An arginine on a helix, with two more close by, is the most distinctive residue of this site on the Hpt domain-containing protein from Holdemania. The binder is a nanobody, with binding loops CDR1, CDR2 and CDR3. All structures and outcomes here come from computation, not from experiment.

Target: MLSVEQCYAQLQGDYADIIRRMRTDERVEKFLAMLVRDNSFDQLKTALQQEDYETAFRAAHTLKGVLLNLSLTAQAEVISELTEVLRKQQADEKIGPLFEQASAAYAELMAGIRELLEKNE

Starting nanobody: QVKLEESGGGLVQAGGSLRLSCAASGSSVKFLLMGWFRQAPGKEREFVADIDSILDSTYYADSVKGRFTIYRDNYKNTVYLQMNSLKPEDTAVYYCNAMTGSNFPDYWGQGTQVTVSS

A model of the two together, with the target as the first chain:
Amino acid sequence: MLSVEQCYAQLQGDYADIIRRMRTDERVEKFLAMLVRDNSFDQLKTALQQEDYETAFRAAHTLKGVLLNLSLTAQAEVISELTEVLRKQQADEKIGPLFEQASAAYAELMAGIRELLEKNE
Amino acid sequence: QVKLEESGGGLVQAGGSLRLSCAASGSSVKFLLMGWFRQAPGKEREFVADIDSILDSTYYADSVKGRFTIYRDNYKNTVYLQMNSLKPEDTAVYYCNAMTGSNFPDYWGQGTQVTVSS
């Protein structure tokens, strides 16, 4: 059985911080379930495919805020770097590699959260 | 800039009741968690109660469980603390606290004084 603490450890998140703020694993699980349904990453991906850097910046900024609010610090750091490049709202050769890193991290994040939520149903 | 405005504090006799309110204002900020802390003279600030915006789940410090009730109104940016069966030990400055989904730092109100006389 995967605990919330084990999930945060695997994702290099800050479990001590999130439990200090949320009080219970049950709240943390429910907030993580909201992240699974959040569409900010899909919006970021679509915007980058369309070279819509304004929309990409807004999606990345929103996703960064959600990740920080859930104390998912490793994930937030990756998206923060991409967000700063996207702040200029124009093409940049760093966007591709940073988005690849964010994409891989996000897939790992989603897999970990889904495993947690399925085992604790 | 988010501002938290507390109200409802005052002087009450032991066994009495008060209701605190905390209204959040500012740009369109949605809070994940809102609640109350208190600080008595010479003591550290301590947690009292909070409520999340998703489940409306509540959590209470043991010292107030059964006597205090926290709830939200229609807009979810205003939180209330109903304090019943008040004791002199509940005397403190009560601070509203909120955590937002768009920023990491907590926001704090200026505090409202609650004084419970015997």

Numbering is sequential along each chain, with no antibody scheme, making that arginine the target's Arg27. Each variant is built on and compared with the baseline, the best design so far. The first baseline is the starting nanobody, which has no reliable placement on the target.

## Position 57

What happens on mutating the binder's serine 57 to asparagine, in CDR2? Predicted binding is weaker, and serine stays. Neither design is reliably placed, so contacts offer no explanation.

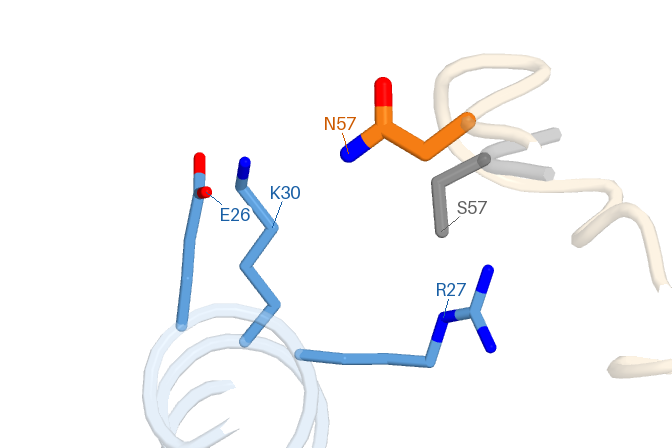
Serine 57 (old side chain, gray) to asparagine (new, orange), with target Glu26, Arg27 and Lys30 (blue). In every panel, a dashed line is a polar contact in that particular model; some don't hold up in repeat predictions, and the text doesn't count them.

## Position 33

How about leucine 33 to glutamate, in CDR1? This is a predicted loss, so leucine remains. A charge replaces a hydrocarbon side chain, and the binding geometry stays uncertain.

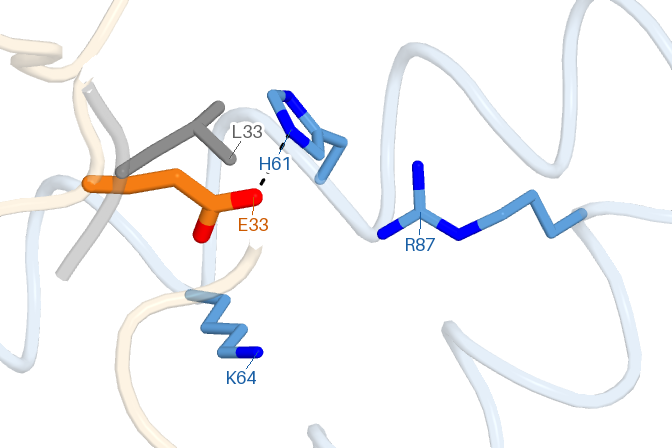
Leucine 33 to glutamate, with target His61, Lys64 and Arg87.

## Position 54

What does CDR2's isoleucine 54 to alanine do? It is computed to be unfavorable and is dropped. The side chain is shorter, but there are no dependable contacts to compare.

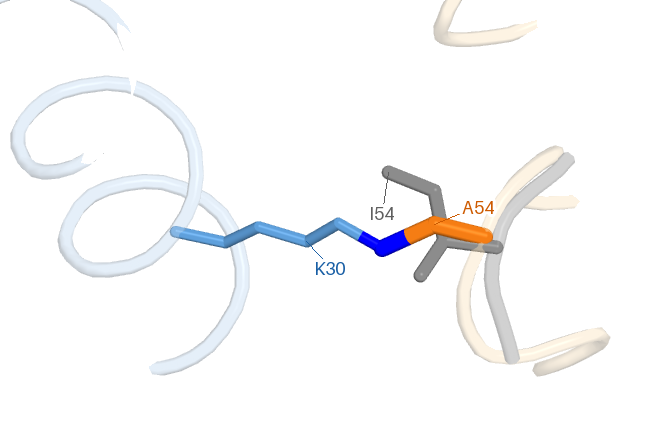
Isoleucine 54 to alanine, with target Lys30.

## Position 105

What follows from proline 105 to glutamate, in CDR3? A large predicted gain makes this the baseline. The nanobody now has a defined placement, yet Glu105 only grazes the target's Asn69, too little to explain the gain. Removing proline's backbone constraint may let the loop adopt a better-fitting shape.

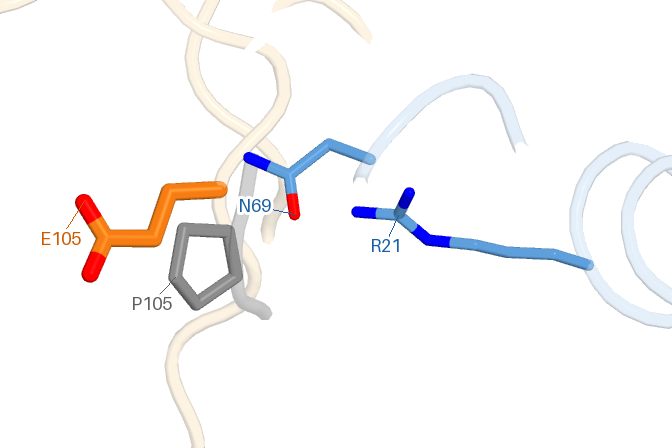
Proline 105 to glutamate, with target Arg21 and Asn69.

## Positions 50, 55, 101 and 106

What if CDR2's aspartate 50 to tyrosine and leucine 55 to valine join CDR3's glycine 101 to valine and aspartate 106 to tyrosine? The variant is predicted to bind much more weakly and is discarded. In the baseline, Asp50 and Asp106 form salt bridges with target Arg27 and Arg21 respectively, Leu55 rests against target Glu26 and Lys30, and Gly101 brushes target Met34. The variant has no reliable placement, and no single mutation can be blamed.

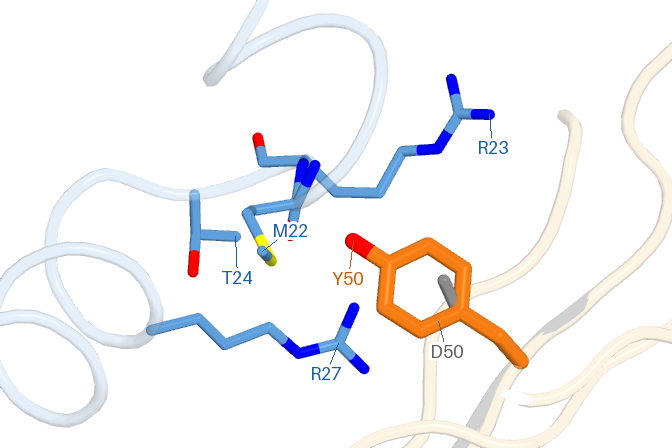
Aspartate 50 to tyrosine, with target Met22, Arg23, Thr24 and Arg27.

## Positions 30, 100, 103 and 105

How does CDR1's lysine 30 to serine fare alongside CDR3's threonine 100 to lysine, asparagine 103 to threonine and glutamate 105 to proline? Predicted binding is far weaker, and the baseline stands. The binder's Lys30 and Thr100 have no lasting contacts to lose, while Asn103 makes a backbone hydrogen bond with target Asn69. Placement becomes uncertain again, possibly because proline returns.

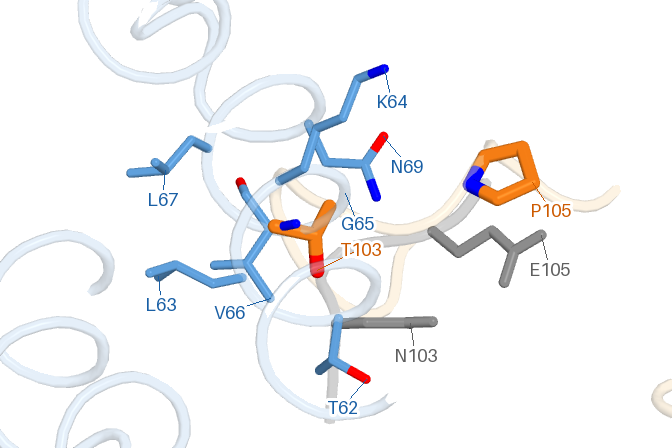
Asparagine 103 to threonine and glutamate 105 to proline, with target Thr62, Val66 and Asn69.

## Position 104

And CDR3's phenylalanine 104 to tyrosine? The predicted loss is large, so phenylalanine stays. Phe104 nestles against the target's Phe31, Met34, Val66 and Leu70, with a backbone hydrogen bond to Arg21. Tyrosine leaves no dependable placement, perhaps because this nonpolar patch cannot accommodate a hydroxyl.

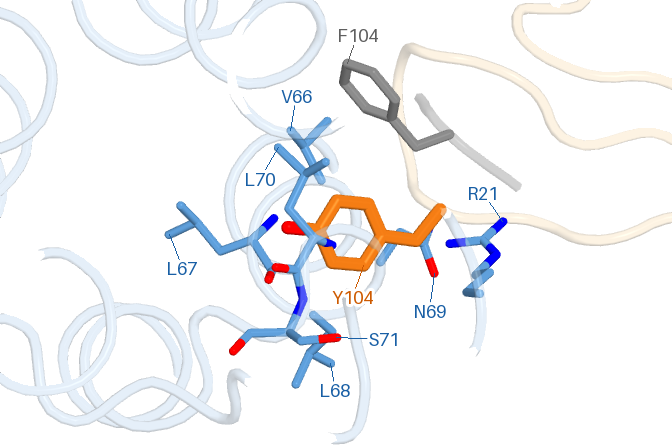
Phenylalanine 104 to tyrosine, with target Arg21, Val66 and Leu70.

## Position 33

What comes of leucine 33 to serine, in CDR1? It is computed to be strongly unfavorable and is set aside. Leu33 only skims target Arg21, Met22 and Arg27, so its contacts hardly explain why a small polar replacement unsettles the whole complex.

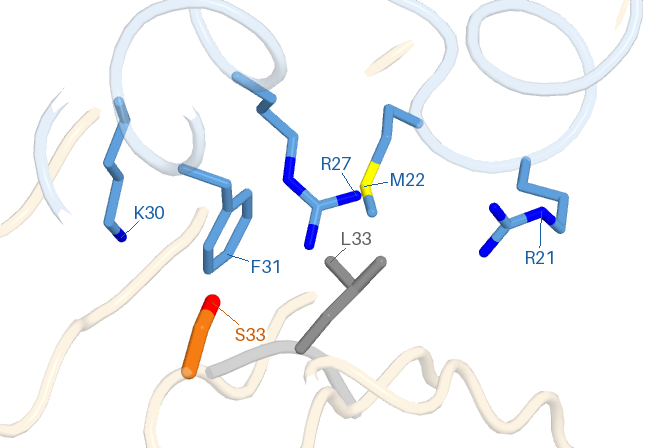
Leucine 33 to serine, with target Arg21, Met22 and Arg27.

## Position 106

What about CDR3's aspartate 106 to tryptophan? This variant is predicted to bind more tightly and becomes the baseline. A salt bridge with target Arg21 gives way to packing against Met22. Nearby, the binder's Asn103 now meets target Val66, and Phe104 gains a backbone hydrogen bond with target Asn69. Better seating of the loop may outweigh the lost charge pair.

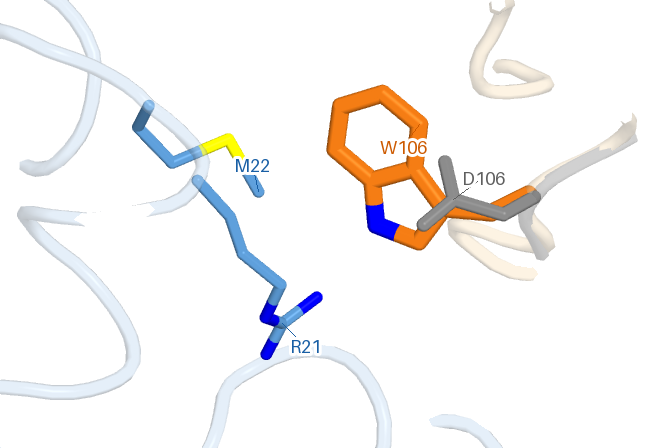
Aspartate 106 to tryptophan, with target Arg21 and Met22.

## Positions 52, 58, 104 and 105

What results from CDR2's aspartate 52 to threonine and threonine 58 to asparagine, plus CDR3's phenylalanine 104 to isoleucine and glutamate 105 to glycine? Predicted binding is much weaker, and none is kept. Placement turns uncertain. Thr58 and Glu105 make only glancing contacts, so losing Asp52's salt bridge with target Arg27, or Phe104's ring, seems the likelier cause.

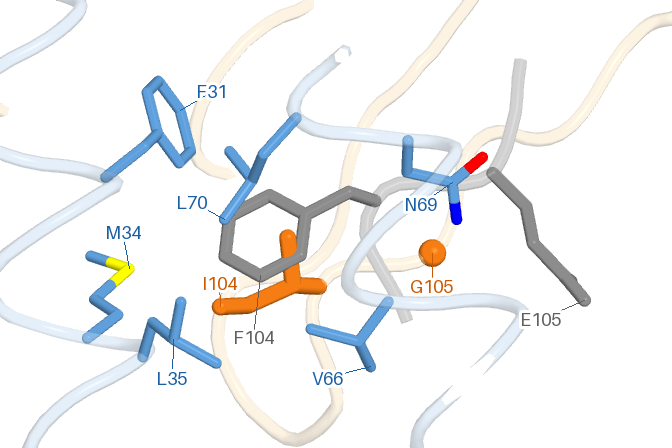
Phenylalanine 104 to isoleucine and glutamate 105 to glycine, with target Phe31, Val66, Asn69 and Leu70.

## Position 103

How does asparagine 103 to lysine, in CDR3, turn out? It brings a predicted gain and is carried forward. Lysine keeps the contact with target Val66 and the backbone hydrogen bond with Asn69, adding packing against Thr62 and a salt bridge with Asp38. Its long hydrocarbon stem and charged tip appear to suit this mixed surface.

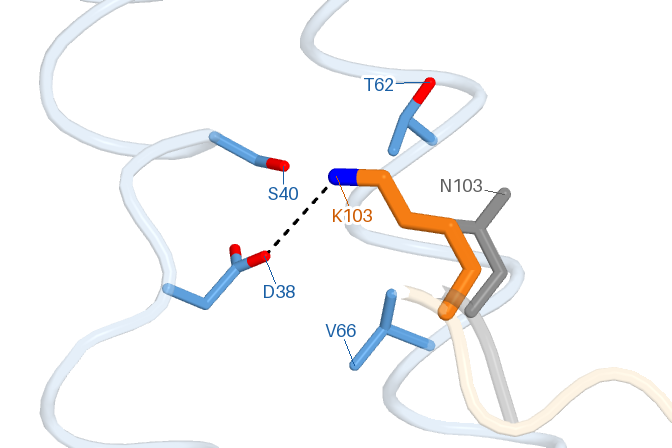
Asparagine 103 to lysine, with target Asp38, Ser40, Thr62 and Val66.

## Positions 50, 54, 55 and 57

What if CDR2 takes aspartate 50 to tyrosine, isoleucine 54 to glutamine, leucine 55 to isoleucine and serine 57 to arginine? A large predicted loss leaves the baseline unchanged. There, Asp50, Leu55 and Ser57 all engage target Arg27, while Ile54 lies against target Lys30, Phe31 and Met34. The variant cannot be reliably placed; removing an acid and adding a positive charge near Arg27 may contribute.

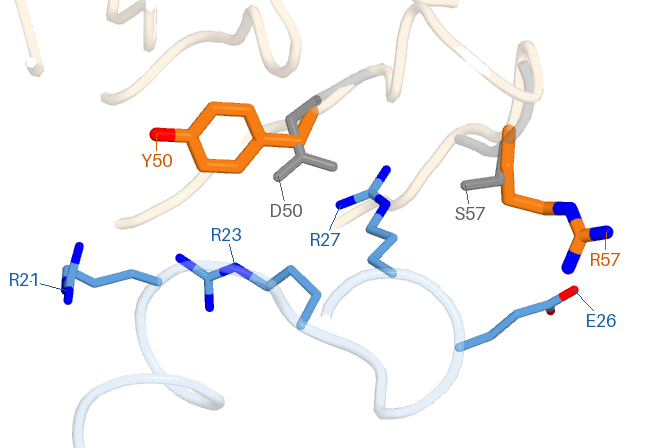
Aspartate 50 to tyrosine and serine 57 to arginine, with target Arg23, Glu26 and Arg27.

## Positions 33, 54, 100 and 102

What happens with CDR1's leucine 33 to methionine, CDR2's isoleucine 54 to valine, and CDR3's threonine 100 to lysine and serine 102 to proline? The set is computed to be favorable, and all four enter the baseline. Where leucine makes only light contact, flexible Met33 fits against target Met22, Arg27 and Phe31. Val54 keeps target Lys30 but loses Phe31 and Met34. Position 100 still has no stable contact, and Pro102 gives up serine's faint touch on target Asp38. Methionine's packing is a plausible reason, though no variant isolates it.

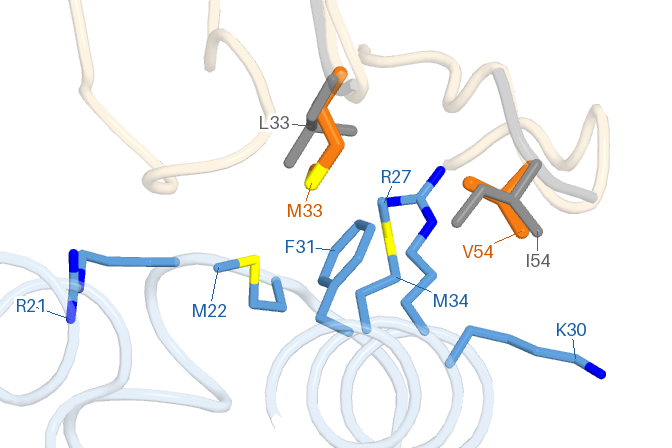
Leucine 33 to methionine and isoleucine 54 to valine, with target Met22, Arg27, Lys30 and Phe31.

## Positions 32, 33, 103 and 104

How about CDR1's leucine 32 to valine and methionine 33 to aspartate, with CDR3's lysine 103 to arginine and phenylalanine 104 to isoleucine? The variant is predicted to bind far more weakly and is dropped. The binder's Leu32, Met33 and Phe104 all lean on target Phe31. Shrinking this cluster and putting a charge in it may explain why no clear placement survives.

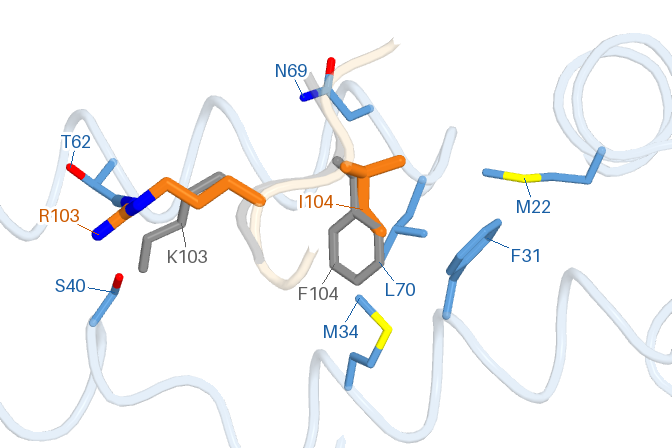
Lysine 103 to arginine and phenylalanine 104 to isoleucine, with target Phe31, Met34, Ser40 and Thr62.

## Positions 57, 59, 103 and 106

What do CDR2's serine 57 to tryptophan and tyrosine 59 to histidine do alongside CDR3's lysine 103 to glutamine and tryptophan 106 to tyrosine? They produce a large predicted loss, and the baseline holds. Gln103 lacks lysine's bonds to target Asp38 and Ser40. Trp57 meets target Glu26 but retains only the backbone hydrogen bond with Arg27. His59 trades packing against target Arg23 for a hydrogen bond with Arg27, and Tyr106 adds target Arg21. The binder's Met33 and Leu55 also lose packing, so the cost may be spread widely.

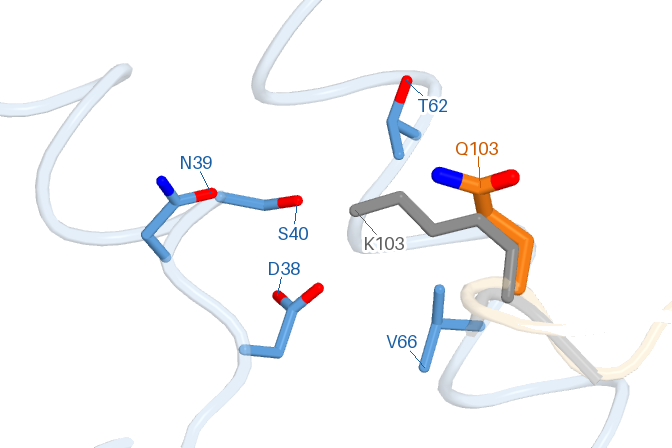
Lysine 103 to glutamine, with target Asp38, Ser40, Thr62 and Val66.

## Position 99

And methionine 99 to valine, in CDR3? Predicted binding is weaker, so methionine stays. Met99 reaches target Met22 and Phe31, whereas valine, probably too short, holds neither. A new contact between the binder's Trp106 and target Arg21 apparently does not compensate.

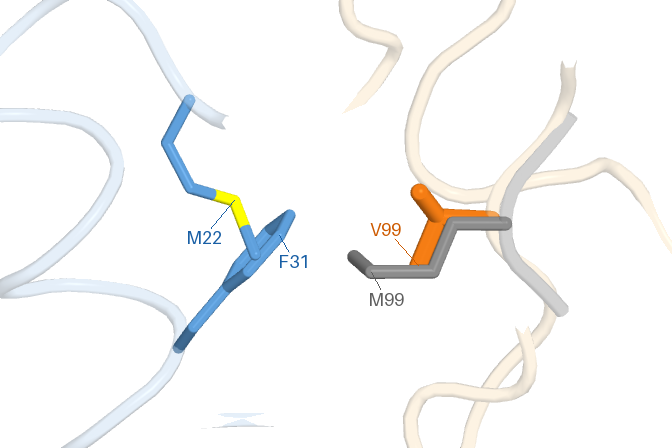
Methionine 99 to valine, with target Met22 and Phe31.

## Position 104

What does CDR3's phenylalanine 104 to leucine do? It is computed to be highly unfavorable and is not kept. Leucine preserves packing with the target's Phe31, Met34 and Leu70 and the backbone hydrogen bond with Asn69, but misses Val66. This suggests that the patch needs the ring's size and shape as well as its nonpolar character.

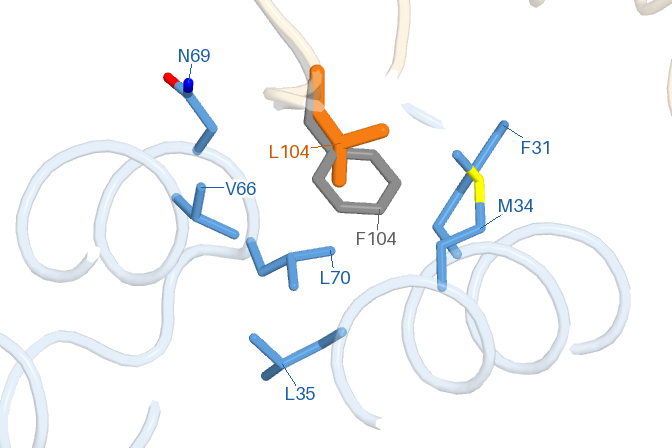
Phenylalanine 104 to leucine, with target Phe31, Met34, Val66 and Leu70.

## Positions 55, 59, 103 and 104

What if CDR2's leucine 55 to phenylalanine and tyrosine 59 to proline accompany CDR3's lysine 103 to arginine and phenylalanine 104 to tryptophan? The predicted loss is large, and the baseline remains. All four original residues contact the target, Tyr59 at its Arg23 and Thr24. Placement becomes unreliable, perhaps through added bulk or proline's rigid backbone.

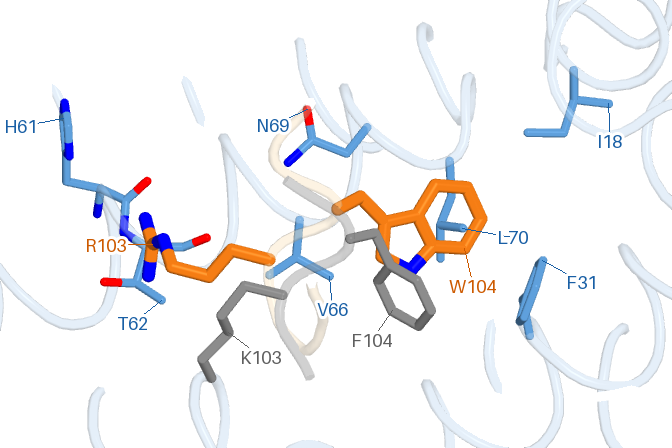
Phenylalanine 104 to tryptophan and lysine 103 to arginine, with target Phe31, Thr62, Val66 and Leu70.

## Positions 52, 57, 59 and 104

How do CDR2's aspartate 52 to lysine, serine 57 to arginine and tyrosine 59 to lysine fare with CDR3's phenylalanine 104 to serine? Predicted binding is far weaker, and the set is discarded. No dependable placement remains. The new positive charges may repel target Arg23 and Arg27, while serine probably cannot cover the nonpolar patch.

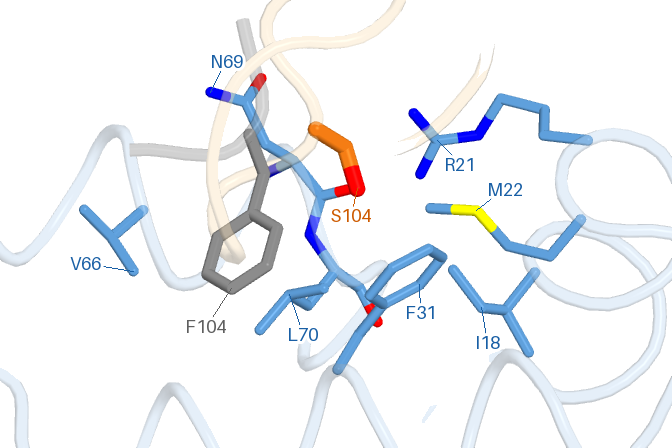
Phenylalanine 104 to serine, with target Phe31, Val66 and Leu70.

## What the target wants

The best design, predicted to bind much more tightly than the start, carries the new residues Met33, Val54, Lys100, Pro102, Lys103, Glu105 and Trp106.

Final nanobody: QVKLEESGGGLVQAGGSLRLSCAASGSSVKFLMMGWFRQAPGKEREFVADIDSVLDSTYYADSVKGRFTIYRDNYKNTVYLQMNSLKPEDTAVYYCNAMKGPKFEWYWGQGTQVTVSS

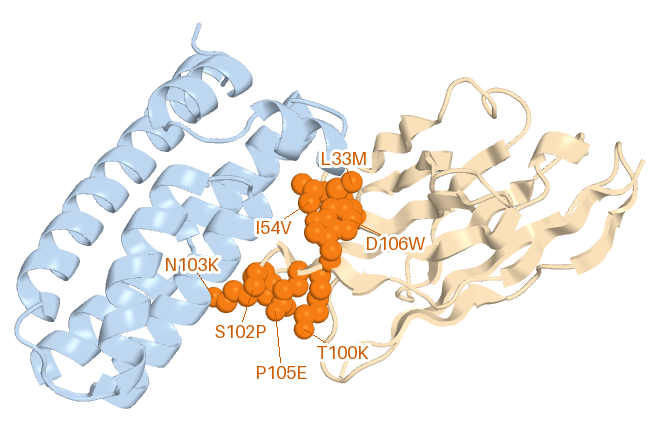
The final complex, with the target pale blue, the binder pale orange and mutated side chains as orange spheres.

The predictions favor surrounding target Arg27 with acidic and polar partners: the binder's Asp50 and Asp52 for salt bridges, and Ser57 for hydrogen bonds. Its Val54, Leu55, Tyr59 and framework Phe47 supply neighboring packing.

For the target's nonpolar face, they favor phenylalanine at binder position 104, spanning target Phe31, Met34, Val66 and Leu70. The binder's Leu32, Met33, Met99 and Trp106 extend that hydrophobic cover as far as target Met22. At the edge, they favor lysine at binder position 103 to reach target Asp38, and glutamate over proline at 105.

They disfavor tyrosine or leucine at 104, valine at 99, and serine or glutamate at 33. Removing CDR2's acids or adding positive charge there also looks best avoided, although that evidence comes only from combined mutations.